The binder covers one end of the target, DUF4442 domain-containing protein from Sphingobacterium. The surface there is mostly greasy: helices lined with leucine, alanine, tryptophan and phenylalanine, bordered by strands and loops that carry lysines and a tyrosine. The binder is an 88-residue minibinder. Structures and changes in binding alike were judged by computer prediction, not at the bench.

Target sequence: MRYSPLALTWLLRVYPPFLFQGIWVKKISPGFKGAEVKIYKTLFNINTNKTLFGGTIFAAADPIFPILLDQYLQMTGFKKTVAWLKSSTIEFKKPGKTSLSYKVELPDQLLSECTEAIRSRGKIVKNFSLEIKDRYDELCAVVRCETYIRDLNFTFPPRNREAGQ

Starting binder sequence: SSLERFSFDLSEAEFEALYGNHESASPALAAFLEKLRRELAAGKKRVRLEVIILLDEGRAILVITVYDAEGKTVKQTVIEGPAEEILN

At the start, the binder's first strand (Glu4, Phe6, Phe8) lay along target residues Tyr3 to Val14. Its first helix reached target Leu19, Phe20 and Trp24, and the loop after it met target Lys26 and Tyr40. In each trial, mutations were made on the parent sequence, meaning the best design so far, and were carried forward only if the prediction improved.

## Trial 1: A13N/E14R/L87Y

Ala13 and Glu14 sat on the binder's first helix, Ala13 just grazing target Phe20 and Glu14 packing against target Leu19 and Phe20. Leu87, in the last helix, covered target Leu6 and Trp10, and its backbone hydrogen-bonded to Trp10 and Arg13.

A13N/E14R/L87Y on the binder: predicted binding far down vs. the parent sequence, which stayed as it was. The model could not settle on a placement for the complex, so no new contacts can be read. Tyrosine's extra bulk at 87 may have fitted poorly, but the three mutations were not separated.

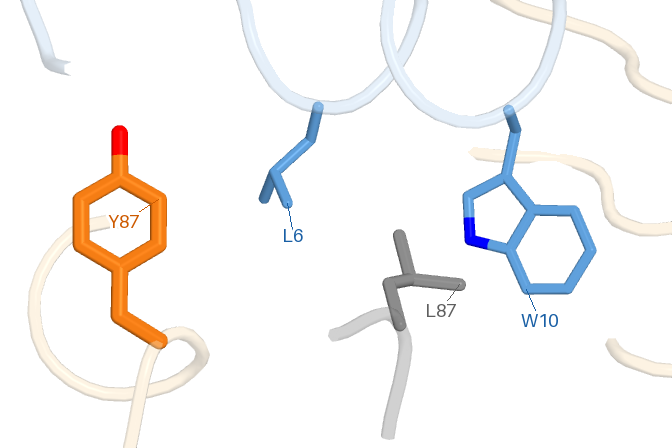
L87Y laid onto the earlier design's pose, with the old side chain in gray, the new one in orange and target Leu6 and Trp10 in blue. These views use one predicted model apiece and draw its polar contacts as dashes; the text follows the consensus of the predictions, so the two can differ.

## Trial 2: L18K/I53L

Leu18, on the first helix, packed against target Trp10, Leu19 and Trp24. Ile53, on the second strand, rested on target Leu6 and Ala7.

The way I see it, L18K/I53L is a heavy predicted loss for binding, and it was dropped. The prediction gave no dependable pose. Lysine probably suited position 18 badly, since it put a charge among nonpolar and aromatic neighbors.

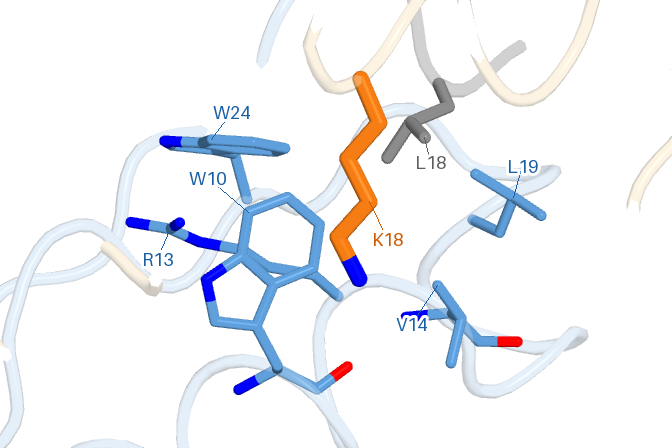
L18K laid onto the earlier design's pose, near target Trp10, Arg13, Val14, Leu19 and Trp24.

## Trial 3: E14Y/L49F/N88W

Glu14 again covered target Leu19 and Phe20. Leu49, on the second strand, sat at the fringe of target Trp10, and the backbone of Asn88, at the binder's end, hydrogen-bonded to target Arg13.

Our calculations indicated that E14Y/L49F/N88W strongly disfavored complex formation with the target, so the parent sequence was kept. Again the pose was too uncertain to read. All three new side chains were large aromatics, and crowding is a possible cause.

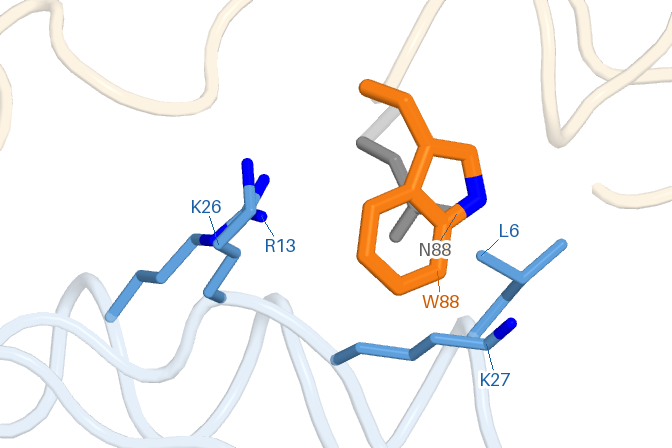
N88W laid onto the earlier design's pose, near target Leu6, Arg13, Lys26 and Lys27.

## Trial 4: F6L/E14Q/S24D

Phe6, on the first strand, packed against target Tyr3, Ala7 and Leu11, and Glu14 against Leu19 and Phe20. Ser24, in the loop after the first helix, touched target Lys26 and hydrogen-bonded to Tyr40, with backbone bonds to both.

F6L/E14Q/S24D on the binder: predicted binding up vs. the parent sequence, and all three were carried forward. Leu6 kept Ala7 and Leu11 but let go of Tyr3, while Gln14 held the same neighbors as before. Asp24 kept its bonds to Tyr40 and gained a salt bridge to target Lys38. That pairing of opposite charges likely helped, though the trial does not isolate it.

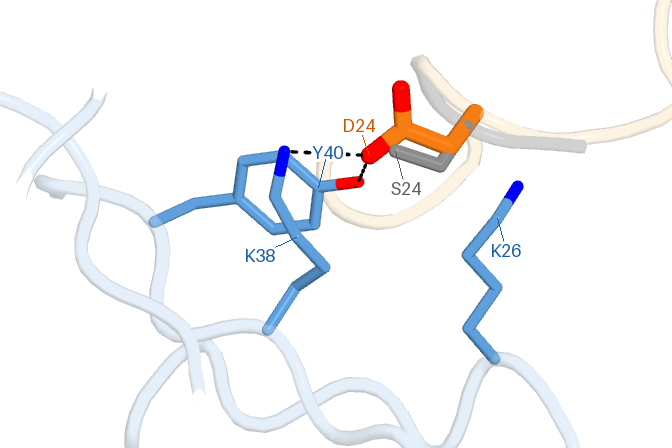
S24D, with target Lys26, Lys38 and Tyr40.

## Trial 5: G20A/I79L

Gly20, on the first helix, and Ile79, on the fourth strand, had no steady contact with the target.

The way I see it, G20A/I79L is a predicted gain for binding, and both mutations joined the parent sequence. Neither new residue touched the target, so the contacts do not explain the improvement. An effect on the binder's own fold is possible.

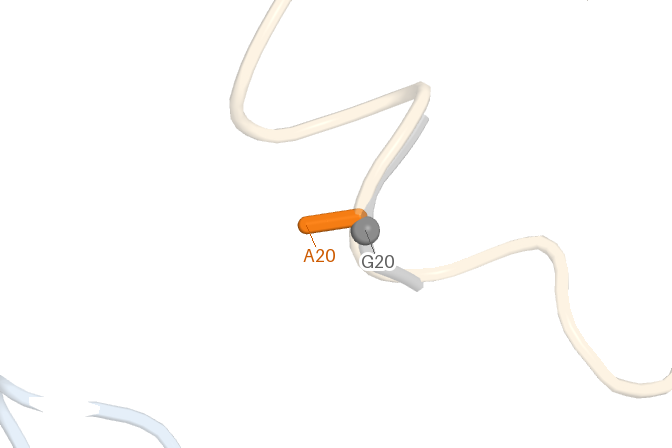
G20A, with no target residue close enough to be drawn.

## Trial 6: E4R/E23L

Glu4, at the start of the first strand, packed on target Ser4 and hydrogen-bonded to it, including to its backbone. Glu23, in the loop after the first helix, lay against target Tyr40.

Our calculations indicated that E4R/E23L strongly disfavored complex formation with the target, and neither was kept. No reliable interface emerged. Arginine is longer than glutamate and opposite in charge, so it may not have preserved the bonds to Ser4.

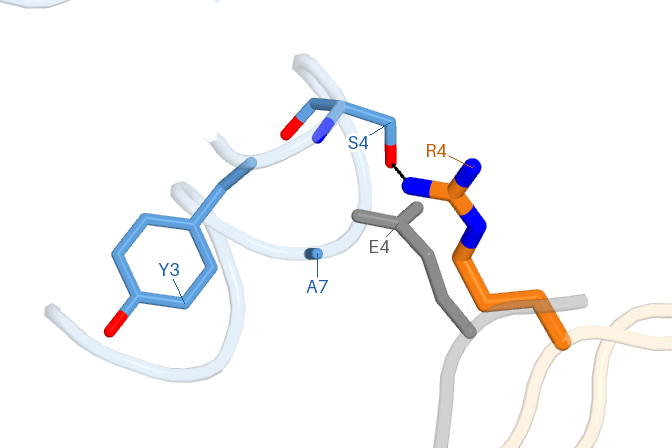
E4R, with target Tyr3, Ser4 and Ala7.

## Trial 7: E4L/F8Y

Glu4 held Ser4 as before. Phe8, further along the strand, packed against target Leu11 and Val14.

E4L/F8Y on the binder: predicted binding far down vs. the parent sequence, which went on unchanged. The complex could not be placed with confidence. A leucine side chain cannot hydrogen-bond to Ser4, which is one likely cost; tyrosine's added hydroxyl may be another.

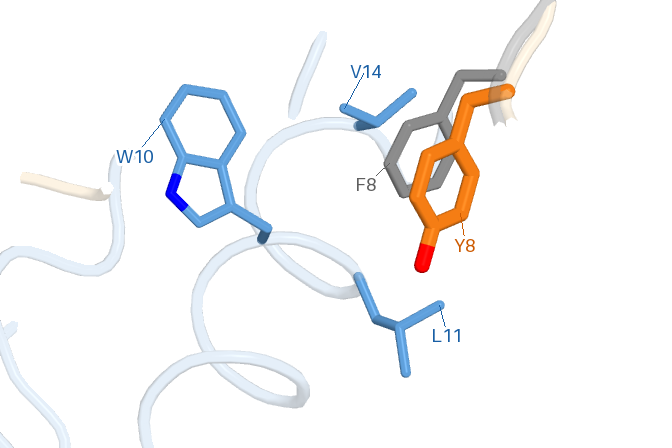
F8Y laid onto the earlier design's pose, near target Trp10, Leu11 and Val14.

## Trial 8: L29R/N88E

Leu29, on the second helix, packed against target Trp10. Asn88 made only light contact with target Leu6, Arg13 and Lys26.

The way I see it, L29R/N88E is a predicted loss for binding, and it was set aside. Arg29 still covered Trp10 but came close to target Arg13, and repulsion between the two positive charges probably hurt. Glu88 stayed lightly in touch with Arg13 and Lys26, while binder Leu18 lost its contact with Trp10.

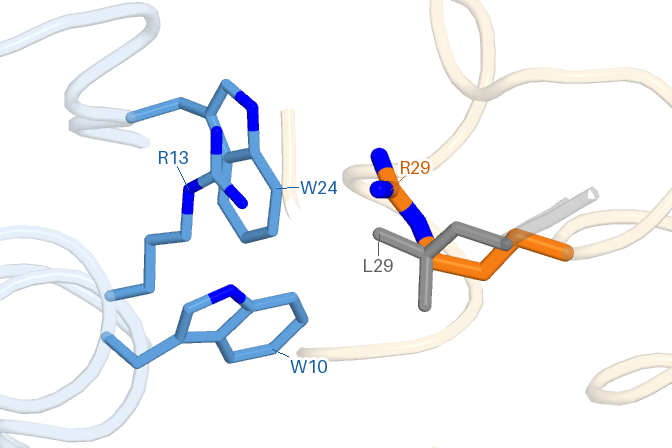
L29R, with target Trp10, Arg13 and Trp24.

## Trial 9: E4D/F8L

Glu4 was bonded to target Ser4, and Phe8 packed on Leu11 and Val14.

Our calculations indicated that E4D/F8L strongly disfavored complex formation with the target, so the parent sequence stood. Asp4 kept the bonds to Ser4 and also reached Ala7. Leu8 kept Val14 but lost Leu11, and binder Leu6 moved from Ala7 to Trp10. The smaller, non-aromatic side chain at 8 is the likelier culprit, though E4D was not tested alone.

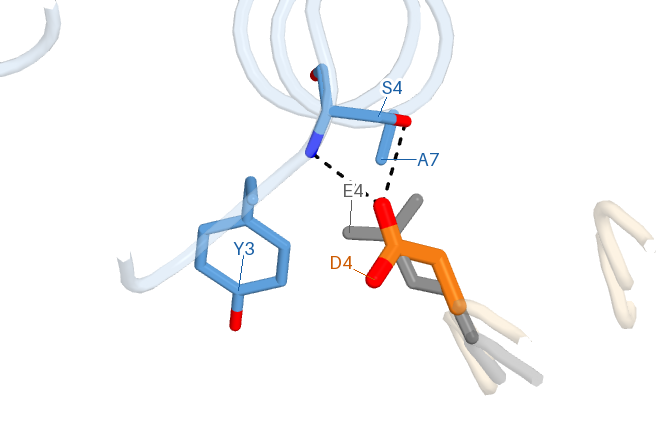
E4D, with target Tyr3, Ser4 and Ala7.

## Trial 10: N21S/L29V/L55I

Asn21, near the end of the first helix, packed on target Gly22 and Trp24, and its side chain hydrogen-bonded to the backbone of Leu19. Leu29 covered Trp10, and Leu55, on the second strand, brushed Ser4.

N21S/L29V/L55I on the binder: predicted binding far down vs. the parent sequence, and none was kept. The pose was not trustworthy. Serine and valine are smaller than the residues they replaced and may have left gaps.

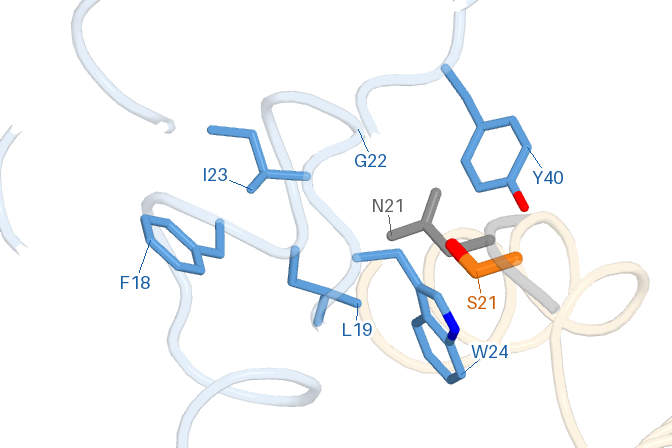
N21S, with target Phe18, Leu19, Gly22, Ile23, Trp24 and Tyr40.

## Trial 11: L10F/D24L

Leu10, on the first strand, barely reached target Val14. Asp24 packed on Lys26, formed the salt bridge with Lys38 and hydrogen-bonded to Tyr40.

The way I see it, L10F/D24L is a predicted loss for binding, and it was not carried forward. Phe10 packed more fully on Val14. Leu24 moved onto target Trp24 and Tyr40, with a backbone bond to Trp24, but an uncharged side chain cannot replace the salt bridge, which probably mattered. Nearby, Asn21 lost its bond to Leu19.

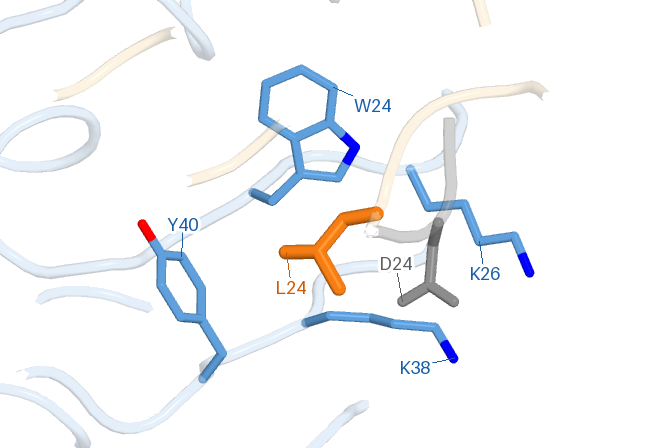
D24L, with target Trp24, Lys26, Lys38 and Tyr40.

## Trial 12: A17L/H22R

Ala17, on the first helix, packed on target Leu19 and Phe20. His22, at the helix's end, had no steady target contact.

Our calculations indicated that A17L/H22R favored complex formation with the target, and both entered the parent sequence. Leu17 kept the same two neighbors, and its larger nonpolar side chain probably covered them better. Arg22 still touched nothing steadily. Asn21 swapped Gly22 and its bond to Leu19 for contact with Tyr40.

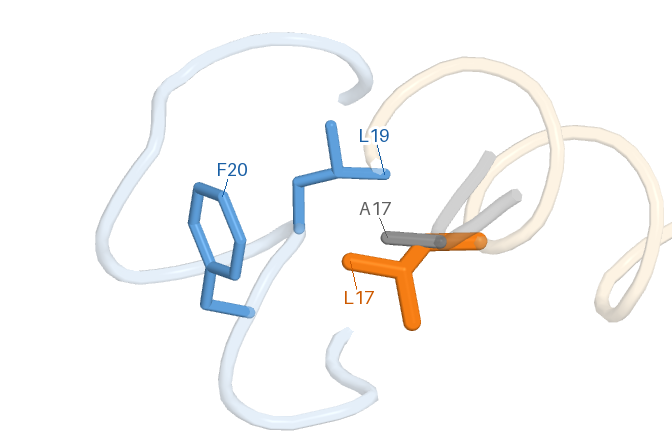
A17L, with target Leu19 and Phe20.

## Trial 13: L10V/L18Q

Leu10 grazed target Val14, and Leu18 packed against target Trp10 and Trp24.

L10V/L18Q on the binder: predicted binding far down vs. the parent sequence, which was retained. No dependable pose came out. Glutamine's polar end was probably a poor match for the two tryptophans, though the shorter valine at 10 may have contributed.

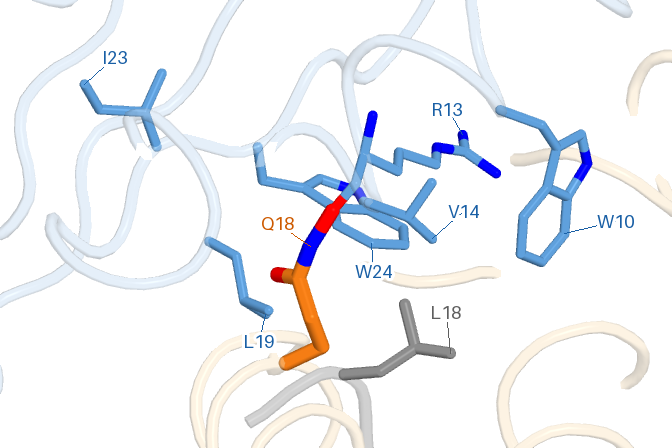
L18Q, with target Trp10, Arg13, Val14, Leu19, Ile23 and Trp24.

## Trial 14: F8Y/D24A

Phe8 now packed on target Trp10, Leu11 and Val14. Asp24 held Lys38 through its salt bridge and hydrogen-bonded to Tyr40.

The way I see it, F8Y/D24A is a heavy predicted loss for binding, and it went no further. Tyr8 lost Trp10. Ala24 touched target Trp24 and Tyr40 and made a backbone bond to Lys26, but without a charge it could not pair with Lys38, a likely part of the cost.

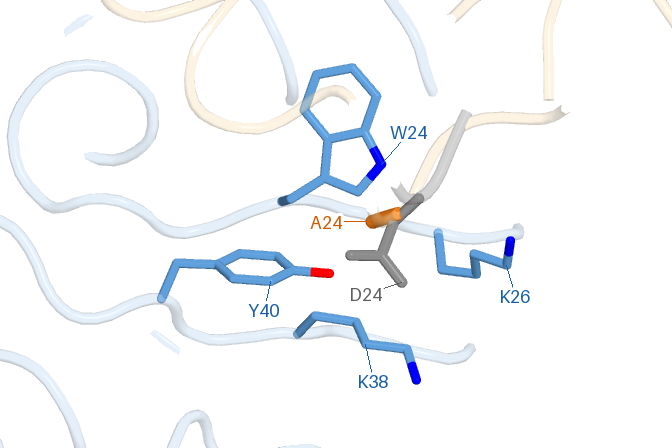
D24A, with target Trp24, Lys26, Lys38 and Tyr40.

## Trial 15: L49H/A83L

Leu49 by now packed on target Trp10. Ala83, on the last helix, only skimmed target Leu6.

Our calculations indicated that L49H/A83L strongly disfavored complex formation with the target, and the parent sequence was unchanged. The interface could not be resolved. Histidine is more polar than leucine and leucine bulkier than alanine; either change could be to blame.

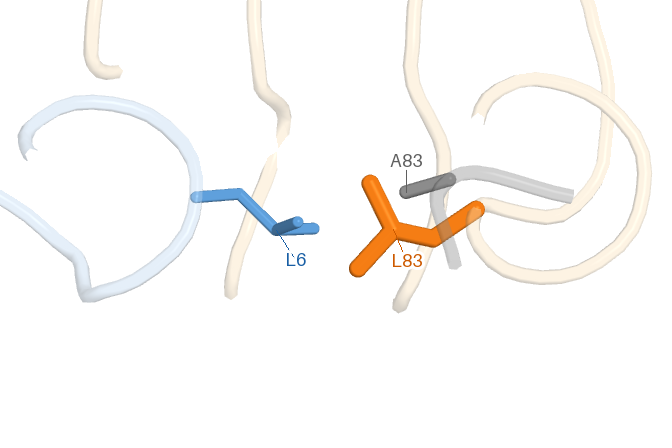
A83L laid onto the earlier design's pose, near target Leu6.

## Trial 16: L6I/N21T/N88A

Leu6 packed on target Tyr3, Ala7 and Leu11, Asn21 on Trp24 and Tyr40, and the backbone of Asn88 hydrogen-bonded to Arg13.

L6I/N21T/N88A on the binder: predicted binding far down vs. the parent sequence, so all three were dropped. Ile6 lost Tyr3, Thr21 kept both neighbors, and Ala88 merely grazed Arg13. Leu18 also lost Trp10. The contacts do not show which change mattered most.

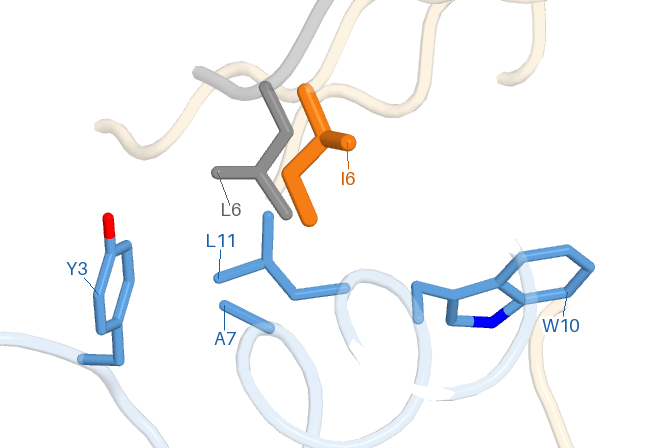
L6I, with target Tyr3, Ala7, Trp10 and Leu11.

## Trial 17: N21R/R46S

Asn21 packed on target Trp24 and Tyr40, while Arg46, in a loop, had no steady contact.

The way I see it, N21R/R46S is a predicted gain for binding, and both were carried forward. Arg21 kept the same two aromatics, and its longer side chain may have covered them better. Ser46 stayed clear of the target. Ile53 gained Trp10, while Leu49 and Val51 lost it.

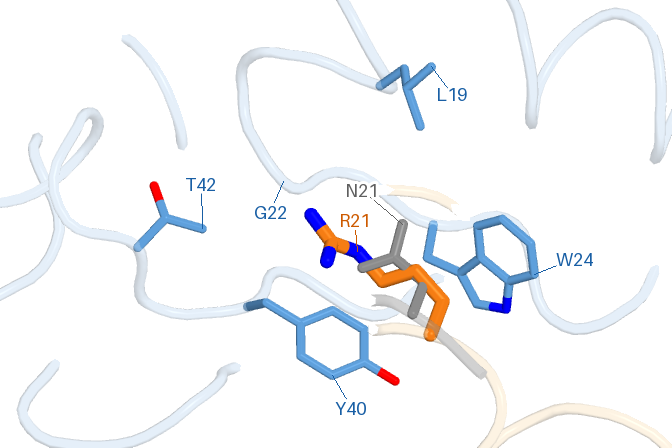
N21R, with target Leu19, Gly22, Trp24, Tyr40 and Thr42.

## Best design

The parent sequence after trial 17 was the best overall, with predicted binding far better than the start. It combined F6L/E14Q/A17L/G20A/N21R/H22R/S24D/R46S/I79L.

Final binder sequence: SSLERLSFDLSEAQFELLYARREDASPALAAFLEKLRRELAAGKKSVRLEVIILLDEGRAILVITVYDAEGKTVKQTVLEGPAEEILN

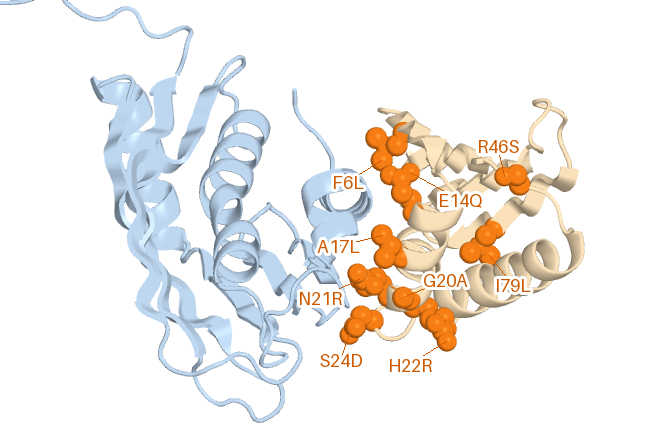
The whole final complex, with the target in pale blue, the binder in pale orange and the side chains that differ from the start as orange spheres.

## What this target wants from a binder

The predictions favor a nonpolar core around target Trp10. Leucine suited binder position 18, where both lysine and glutamine came with large losses, and position 29, where arginine and valine also fared badly. Phenylalanine at 8 was never bettered: tyrosine failed twice and leucine once, always with a partner mutation. Leucine at 6 and 17 came in with winning sets and covered Ala7 and Leu11, and Leu19 and Phe20, respectively.

At the edges, charge and hydrogen bonding count. Aspartate at 24 pairs with target Lys38, and both uncharged replacements lost. Glutamate at 4 bonds to Ser4; arginine, leucine and aspartate all came with large losses, although aspartate kept those bonds. Arginine at 21 sits well against Trp24 and Tyr40, where serine and threonine came in losing sets.

It seems wise to avoid polar or charged side chains in the greasy center, positive charge near Arg13, and extra bulk at 87 or 88. Most mutations were tested together, so these remain leanings rather than rules, and the gains from G20A/I79L show that residues away from the interface can matter too.